# Reshaping a minibinder against a DUF6265 protein

The starting design is a 63-residue minibinder that lays its second and third helices across the strands and loops of its target, a DUF6265 domain-containing protein from Bacteroidota.

Starting design: MSQFDETGYEFDDETIEALEKASEEDSFDDGANELLELFKEKGLSNFILPFAIPALSHAFDKR

Target: MKKILLSLPAAFLTVLTAQAQQLRASVSDLAFLAGTWTQQHAWGDMEEVWQPPMGNCIVSTFRCVNQGKVVFYEFMVVEQGQQVPELKLRHFNPGSIGWEDKEHPEVLPVTELGKNRVVFSRAGLKLTYERSDPGKLTILLEEENKEKKWDTTRFEMSRKP

Folding the sequences together gives this model.
Amino acid sequence: MKKILLSLPAAFLTVLTAQAQQLRASVSDLAFLAGTWTQQHAWGDMEEVWQPPMGNCIVSTFRCVNQGKVVFYEFMVVEQGQQVPELKLRHFNPGSIGWEDKEHPEVLPVTELGKNRVVFSRAGLKLTYERSDPGKLTILLEEENKEKKWDTTRFEMSRKP
Amino acid sequence: MSQFDETGYEFDDETIEALEKASEEDSFDDGANELLELFKEKGLSNFILPFAIPALSHAFDKR
């Protein structure tokens, strides 16, 4: 009785990963975000302000206003981590009533960086900023829902003078 | 069909239940705070809440 041993070449079992080098980035790489950005949106009028880098951090604020009344705020910092910057974000109801716990902001490290483009992401969430020209900023929010489907929301912001 | 579909974001049933309960408050400010508390109680994502709060605001606009 002959036993036929089928040897699989190791190359067929090796997952070829486009394992990028560990991404290294600094807060100063995100200076392209600086400006005041606005959009008239179905949720209301939106304004997002990005300060220039200072002290190895960036500060950003957001507000959504509907019919003259604030709907919610955001406060964001980008702080230098060991390898990459991290976006740390809190949301507030009117009256500055915070959504996130005292010690647990939303934290999104930089996971992709290109010319005039950055992705902040974690498992189940991606937030992309891209300058398409001097007067435009595209913001793409992607979140995996409970059904394991990705929801995508796109904001096309214009630079406020 | 939910009154909250108008924002174009598709909410799950648990979020719609929270929105419906919050929409029964006397004002948007009270409803927004009730919605926040319901999200905390149910362990719902703070990245859904930026869509839910505007949807609630629109519901109060129609009252």
């Amino acid at each position: 009785m002959k036993k036929i041993l089928l040897s699989l070449p190791a190359a067929f079992l090796t997952v070829l990963t486009a394992q990028a080098q560990q991404l290294r980035a600094s807060v100063s790489d995100l200076a392209f975000l600086a400006g005041t950005w606005t959009q008239q949106h179905a949720w209301g009028d939106m304004e997002e302000v990005w300060q220039p880098p200072m002290g190895n951090c960036i500060v950003s604020t957001f507000r959504c206003v509907n019919q003259g009344k604030v709907v919610f705020y955001e406060f964001m910092v980008v702080e230098q981590g060991q390898q990459v910057p991290e976006l740390k974000l809190r949301h507030f109801n009117p009256g500055s009533i915070g959504w996130e716990d005292k010690e647990h902001p939303e934290v999104l490290p930089v996971t992709e960086l290109g010319k005039n483009r950055v992705v902040f992401s974690r498992a189940g969430l991606k937030l992309t900023y891209e300058r398409s020209d001097p007067g435009k900023l595209t913001i793409l929010l992607e979140e995996e829902n409970k059904e394991k489907k990705w929801d995508t929301t796109r904001f096309e912001m214009s630079r406020k003078p | 069909m939910s009154q909250f579909d108008e924002t174009g974001y598709e909410f799950d049933d648990e979020t719609i239940e929270a929105l419906e309960k919050a929409s029964e408050e006397d004002s948007f400010d009270d409803g927004a705070n009730e919605l926040l508390e319901l999200f905390k109680e149910k362990g719902l994502s703070n990245f859904i809440l930026p869509f839910a709060i505007p949807a609630l605001s629109h519901a109060f606009d129609k009252r």

Along the binder's third helix, Phe47, Leu49, Pro50, Phe51, Ile53 and Pro54 cover a largely hydrophobic target surface that includes Trp43, Val71, Phe72 and Trp99. The second helix adds Phe28, Asn33 and Leu36, and polar contacts ring the site.

All structures and changes in binding here come from computation, not measurement. Each variant alters the working design, the best binder so far.

## Phe47Gly + Pro50Ala

Q: In the third helix, Phe47 rests on target Leu89, Glu106 and Leu125, and Pro50 on target Phe72, His91 and Trp99. In what direction, if any, would Phe47Gly + Pro50Ala move binding?

A: Downward, by prediction, with no reliable placement of the binder. Glycine removes a ring and may loosen the helix, but the two effects cannot be separated here. The starting design stays.

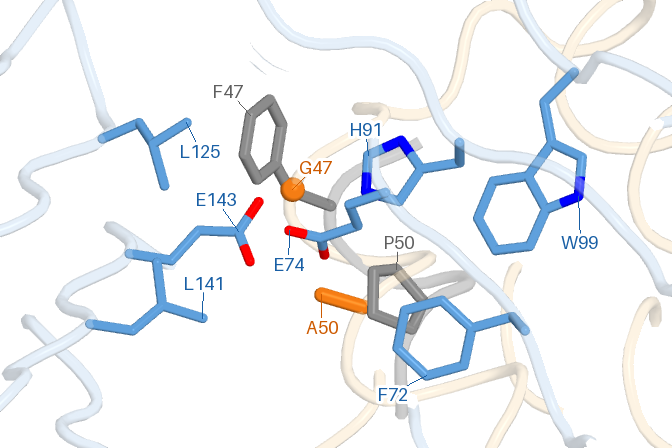
Phe47Gly + Pro50Ala, with old side chains in gray, new ones in orange, and target residues including Phe72, Trp99 and Leu125 in blue. The close-ups each come from a single predicted structure, whose polar contacts are dashed; some don't hold up in repeat predictions, and the text doesn't count them.

## Phe28His

Q: Phe28, in the second helix, lies against target Val71 and Pro94. Does binding get worse or better with Phe28His?

A: Far worse, the prediction says, and the bound arrangement is uncertain. Polar histidine probably suits this greasy patch poorly. Phe28 stays.

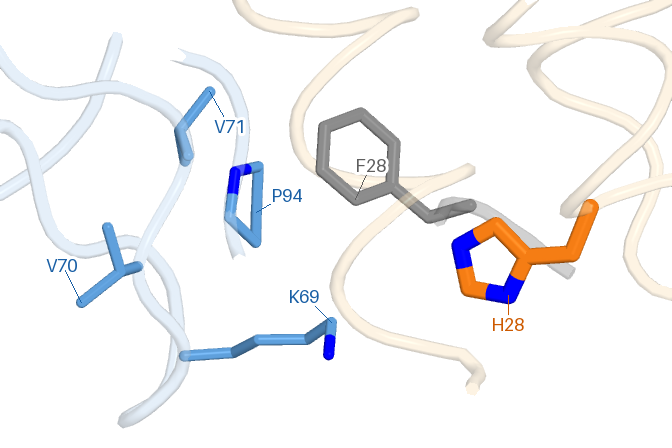
Phe28His overlaid on the earlier design's pose, near target Val71 and Pro94.

## Ile48Leu

Q: Ile48, in the third helix, only grazes target Glu143. After Ile48Leu, does binding go down?

A: No, predicted binding stays about level. Leucine makes the same glancing contact, suggesting a peripheral position, and is not adopted.

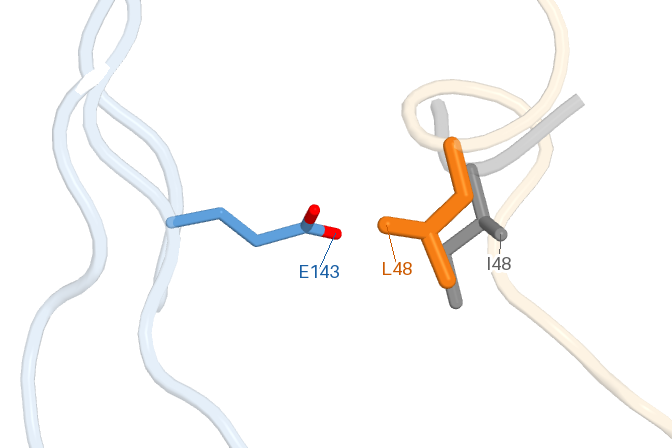
Ile48Leu beside target Glu143.

## Lys40Phe + Phe51His

Q: Second-helix Lys40 skims target Gly98 and Trp99, while Phe51 presses on target Trp43, Leu141 and Thr153. Briefly: Lys40Phe + Phe51His and binding?

A: The pair greatly impairs predicted binding, yields no trustworthy pose and is dropped. Burying polar histidine may be costly, though Phe40 could also be responsible.

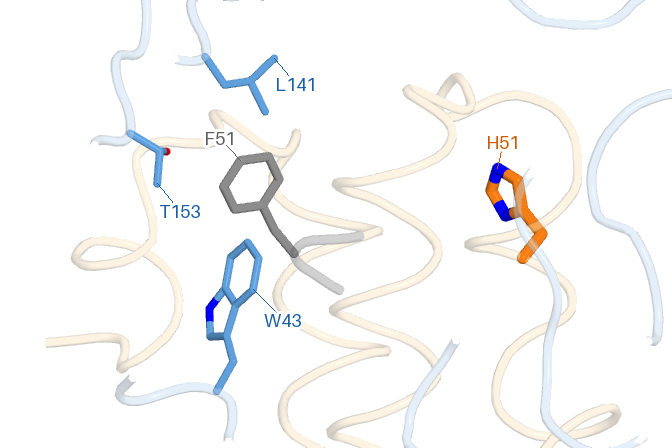
Phe51His overlaid on the earlier design's pose, near target Trp43, Leu141 and Thr153.

## Phe51Leu

Q: Now the ring touching those three target residues is replaced alone. Is the binder worse after Phe51Leu?

A: No, it is expected to bind about the same. Leucine retains only the target Trp43 contact, so the ring's extra reach seems to bring little net benefit. The working design is unchanged.

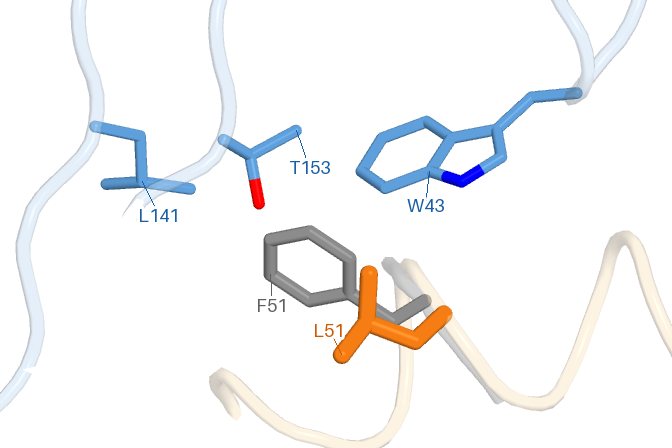
Phe51Leu with target Trp43, Leu141 and Thr153.

## Phe28Leu

Q: Return to the binder's Phe28, on target Val71 and Pro94. Does Phe28Leu make a better or a worse binder?

A: A worse one, as modelled, without a dependable pose. Since leucine and histidine both fall short, the patch probably prefers a large nonpolar ring. Phe28 remains.

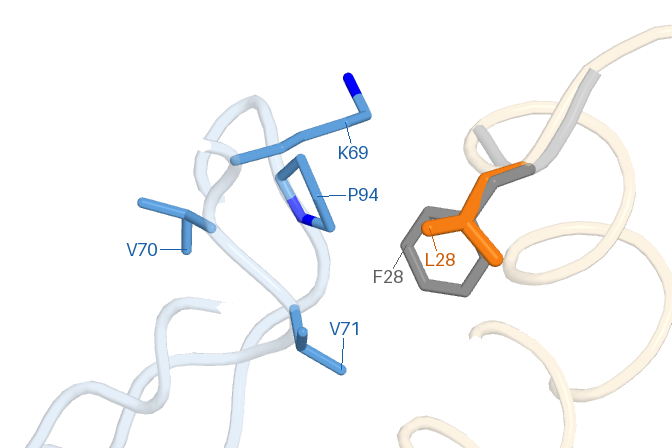
Phe28Leu overlaid on the earlier design's pose, near target Val71 and Pro94.

## Phe51Ala

Q: Phe51 spans target Trp43, Leu141 and Thr153. Which way, if any, would Phe51Ala move binding?

A: Upward, by prediction, and this becomes the working design. Alanine keeps target Trp43, which binder Pro50 now reaches too. Removing bulk may let the helix settle more comfortably.

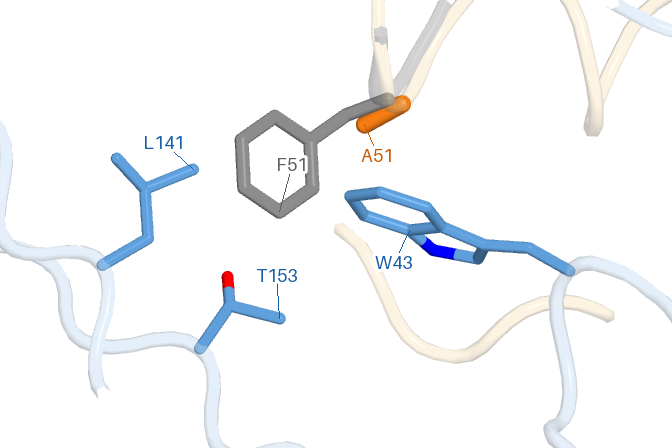
Phe51Ala with target Trp43, Leu141 and Thr153.

## Thr7Ile + Lys40Arg

Q: Thr7, in a binder loop, leans on target Trp43, and Lys40 hardly reaches target Gly98 and Trp99. Does binding get worse or better with Thr7Ile + Lys40Arg?

A: Better, the prediction says, and both are carried forward. Ile7 stays on target Trp43, while Arg40 hydrogen-bonds to the backbone of target Gly98. The greasier contact, the new bond or both may help.

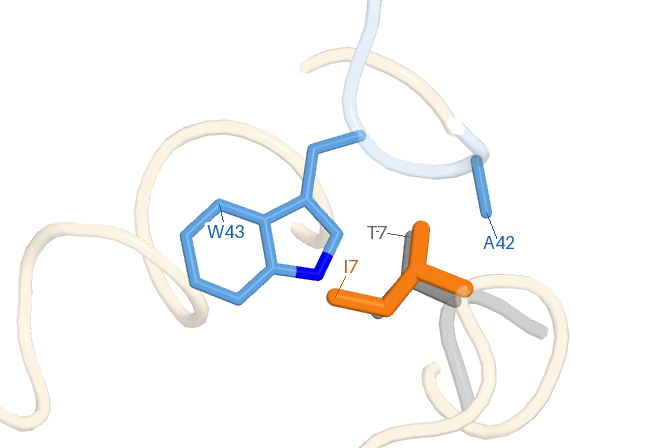
Thr7Ile beside target Ala42 and Trp43.

## Ile53Val + Pro54Ala

Q: In the third helix, Ile53 touches target Val71 and Trp99, and Pro54 touches target Trp43, Val71 and Phe72. After Ile53Val + Pro54Ala, does binding go down?

A: No, predicted binding rises sharply, and both join the working design. Val53 adds target Phe72, Ala54 keeps only target Trp43, and binder Phe47 leaves target Leu89. A trimmer, more regular helix may fit better, though this variant cannot apportion the credit.

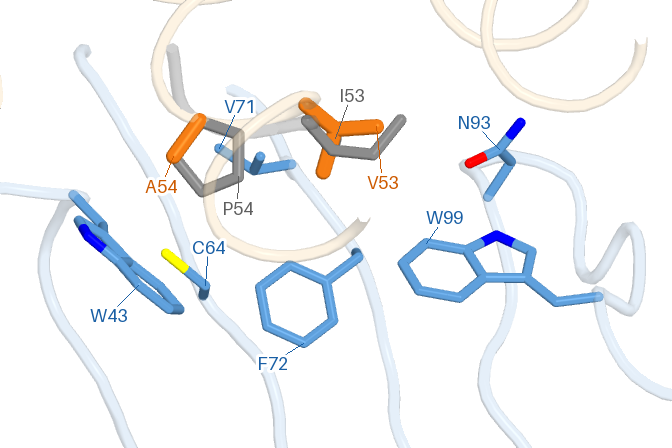
Ile53Val + Pro54Ala among target Trp43, Val71, Phe72 and Trp99.

## Phe47Ala

Q: Phe47 now nestles among target His91, Glu106, Leu125 and Leu141. Briefly: Phe47Ala and binding?

A: It impairs modelled binding, so Phe47 stays. Alanine contacts only target Glu143, and binder Ser45 and Asn46 lose their hydrogen bonds to target Glu143 and Glu100. The ring probably anchors this end of the helix.

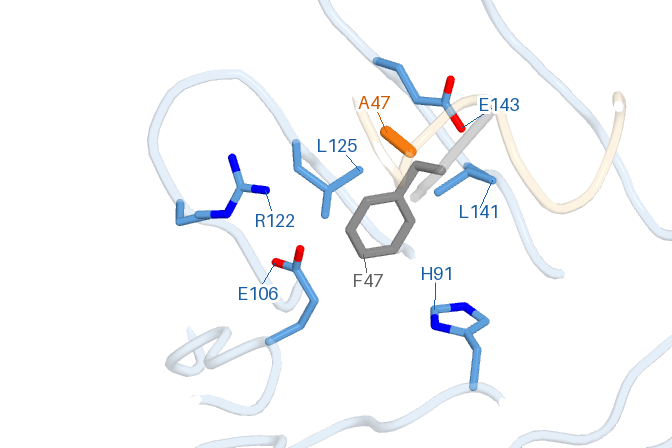
Phe47Ala with target His91, Glu106, Leu125, Leu141 and Glu143.

## Pro50Ala

Q: Pro50 now sits on target Trp43, Phe72 and Trp99. Is the binder worse after Pro50Ala alone?

A: No, it is predicted to bind better, and Ala50 is kept. Its partners are unchanged, so contacts do not explain the gain; a steadier helix might. The earlier Phe47Gly + Pro50Ala setback now points toward glycine, although the background differed.

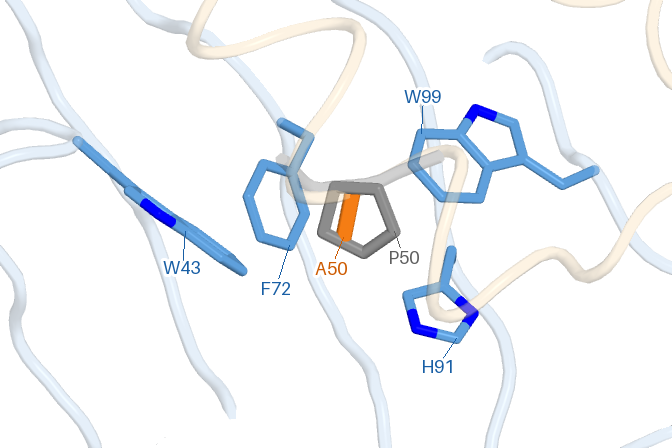
Pro50Ala with target Trp43, Phe72, His91 and Trp99.

## Asn33Phe + Ala54Trp

Q: Second-helix Asn33 hydrogen-bonds to target Asn93, and Ala54 meets target Trp43. Does Asn33Phe + Ala54Trp make a better or a worse binder?

A: A far worse one, as computed, and neither is kept. Phe33 forfeits the hydrogen bond. Trp54 adds target Met46, Cys64 and Phe155, but binder Ile7 and His58 lose target Ala42, and binder Ala50 loses target Trp43. Wedging by tryptophan, the missing bond or both could be responsible.

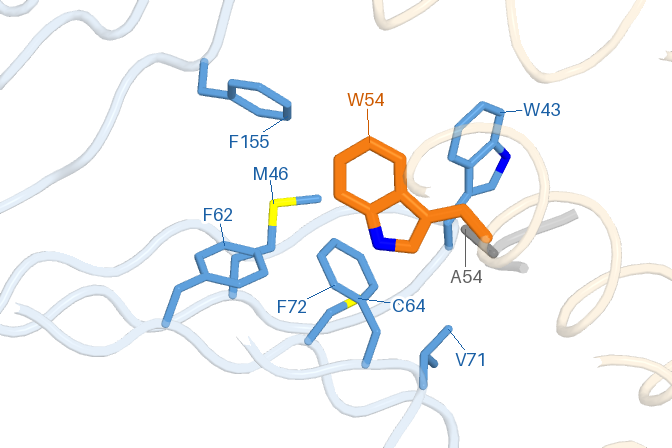
Ala54Trp among target Trp43, Met46, Cys64 and Phe155.

## Asn46Pro + Asp61Asn

Q: At opposite ends of the third helix, Asn46 touches target Trp99 and hydrogen-bonds to target Glu100, while Asp61 hydrogen-bonds to target Asn66. In what direction, if any, would Asn46Pro + Asp61Asn move binding?

A: Predicted binding roughly stays put, as does the working design. Pro46 keeps target Trp99, and Asn61 merely brushes target Asn66 and Gln67. Both hydrogen bonds vanish, perhaps offset by a new one from binder His58 to target Asn66.

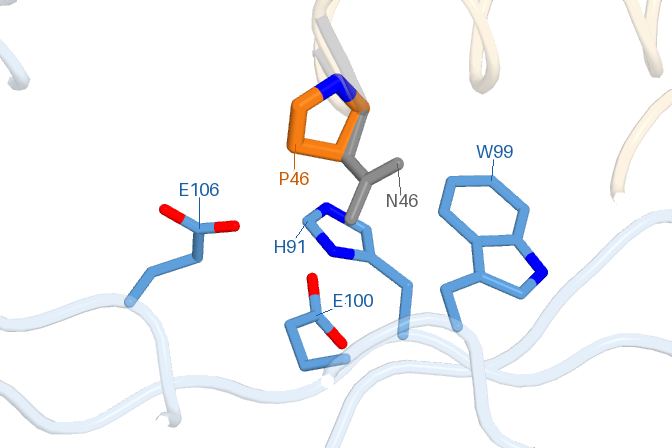
Asn46Pro near target Trp99 and Glu100.

## Ala54Pro

Q: Ala54 touches only target Trp43. Does binding get worse or better when Ala54Pro restores the original residue?

A: Worse, by prediction, so alanine stays. Proline regains target Val71 and Phe72, but binder Tyr9, Ala50 and His58 lose contacts with target Trp43. This isolates a benefit of Ala54, probably because proline, lacking a backbone NH, distorts the helix.

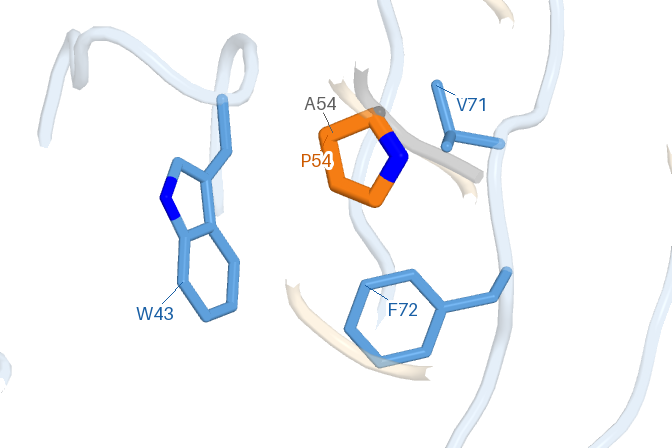
Ala54Pro with target Trp43, Val71 and Phe72.

## Asp61Val

Q: Asp61 hydrogen-bonds to target Asn66. After Asp61Val, does binding go down?

A: No, computed binding stays about level, and valine is not adopted. It scarcely reaches target Asn66 and Gln67, while binder Phe28 regains target Pro94. The hydrogen bond again looks dispensable.

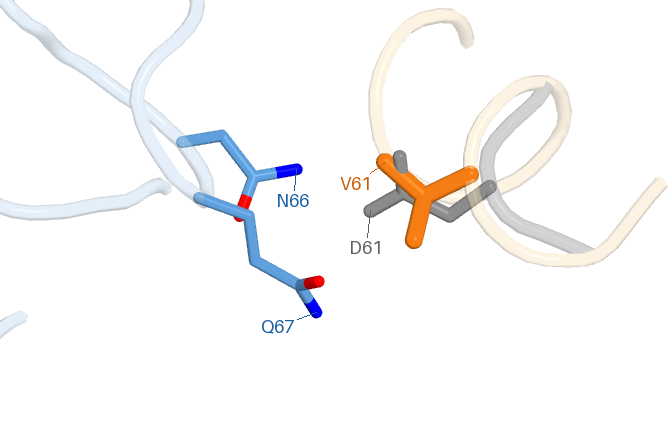
Asp61Val beside target Asn66 and Gln67.

## Arg40Trp + Leu49Phe

Q: Arg40 now hydrogen-bonds to the target backbone at Gly98 and Trp99, and third-helix Leu49 lies against that tryptophan. Briefly: Arg40Trp + Leu49Phe and binding?

A: The pair severely impairs predicted binding and is dropped. Trp40 keeps only the bond to target Trp99, which Phe49 still touches. Contacts appear at target Pro94 and His91, but binder Ile7, Tyr9 and Glu14 lose target Ala42, Trp43 and Lys146, respectively. Added bulk at either position may tilt the binder.

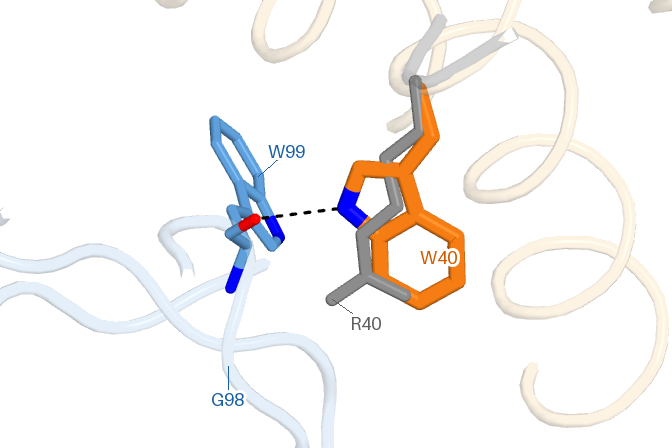
Arg40Trp beside target Gly98 and Trp99.

## Phe47Tyr

Q: Phe47 lies among target His91, Glu106, Leu125 and Leu141. Is the binder worse after Phe47Tyr?

A: No, it is expected to bind about the same, and Phe47 stays. Tyrosine keeps those partners, adds target Leu89 and Glu143, and hydrogen-bonds to target Glu106. Stripping water from the hydroxyl may cancel the gain.

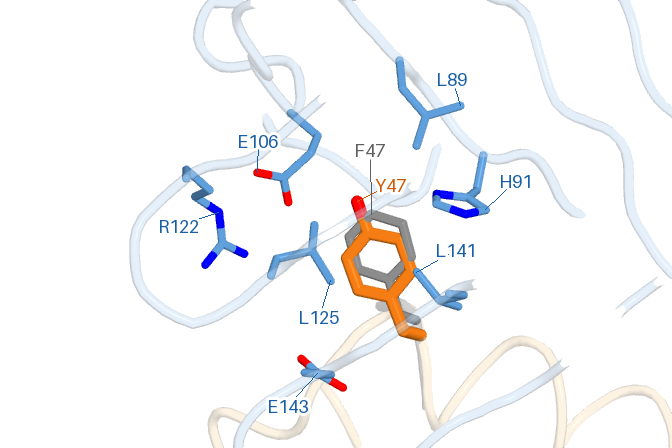
Phe47Tyr among target Leu89, His91, Glu106, Leu125 and Leu141.

## What this target wants

The best design carries Thr7Ile + Lys40Arg + Pro50Ala + Phe51Ala + Ile53Val + Pro54Ala and is predicted to bind far better than the start, with a confidently modelled interface.

Final design: MSQFDEIGYEFDDETIEALEKASEEDSFDDGANELLELFREKGLSNFILAAAVAALSHAFDKR

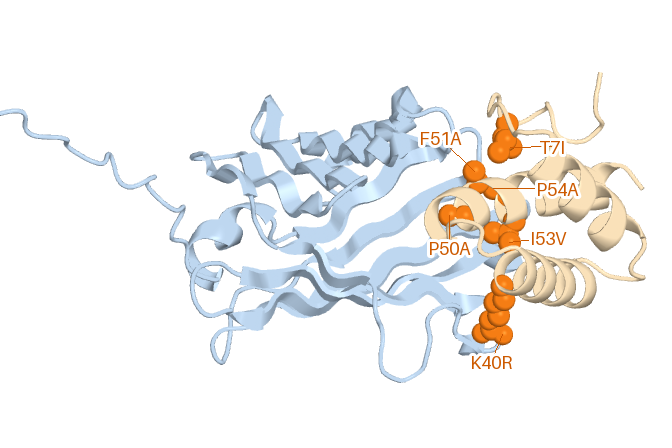
The final complex, with the target in pale blue, the binder in pale orange, and side chains that differ from the start as orange spheres.

The predictions favor a third helix that presents small nonpolar side chains to target Trp43, Val71, Phe72 and Trp99: alanine at binder positions 50, 51 and 54, alongside Val53. Aromatic anchors flank this face, with phenylalanine at 28 and phenylalanine or tyrosine at 47.

Binder Ile7 and Arg40 are favored as a pair, one covering target Trp43 and the other bonding to the target backbone. Binder Asn33 and Leu49 seem worth keeping, though neither is changed alone, while positions 46, 48 and 61 tolerate the substitutions tried.

The predictions disfavor shrinking either anchor and placing proline at 50 or 54. Paired substitutions also caution against histidine at 51 and large rings at 33, 40, 49 or 54. Where the target already supplies big aromatic side chains, the modelled fit is best when the binder leaves them room.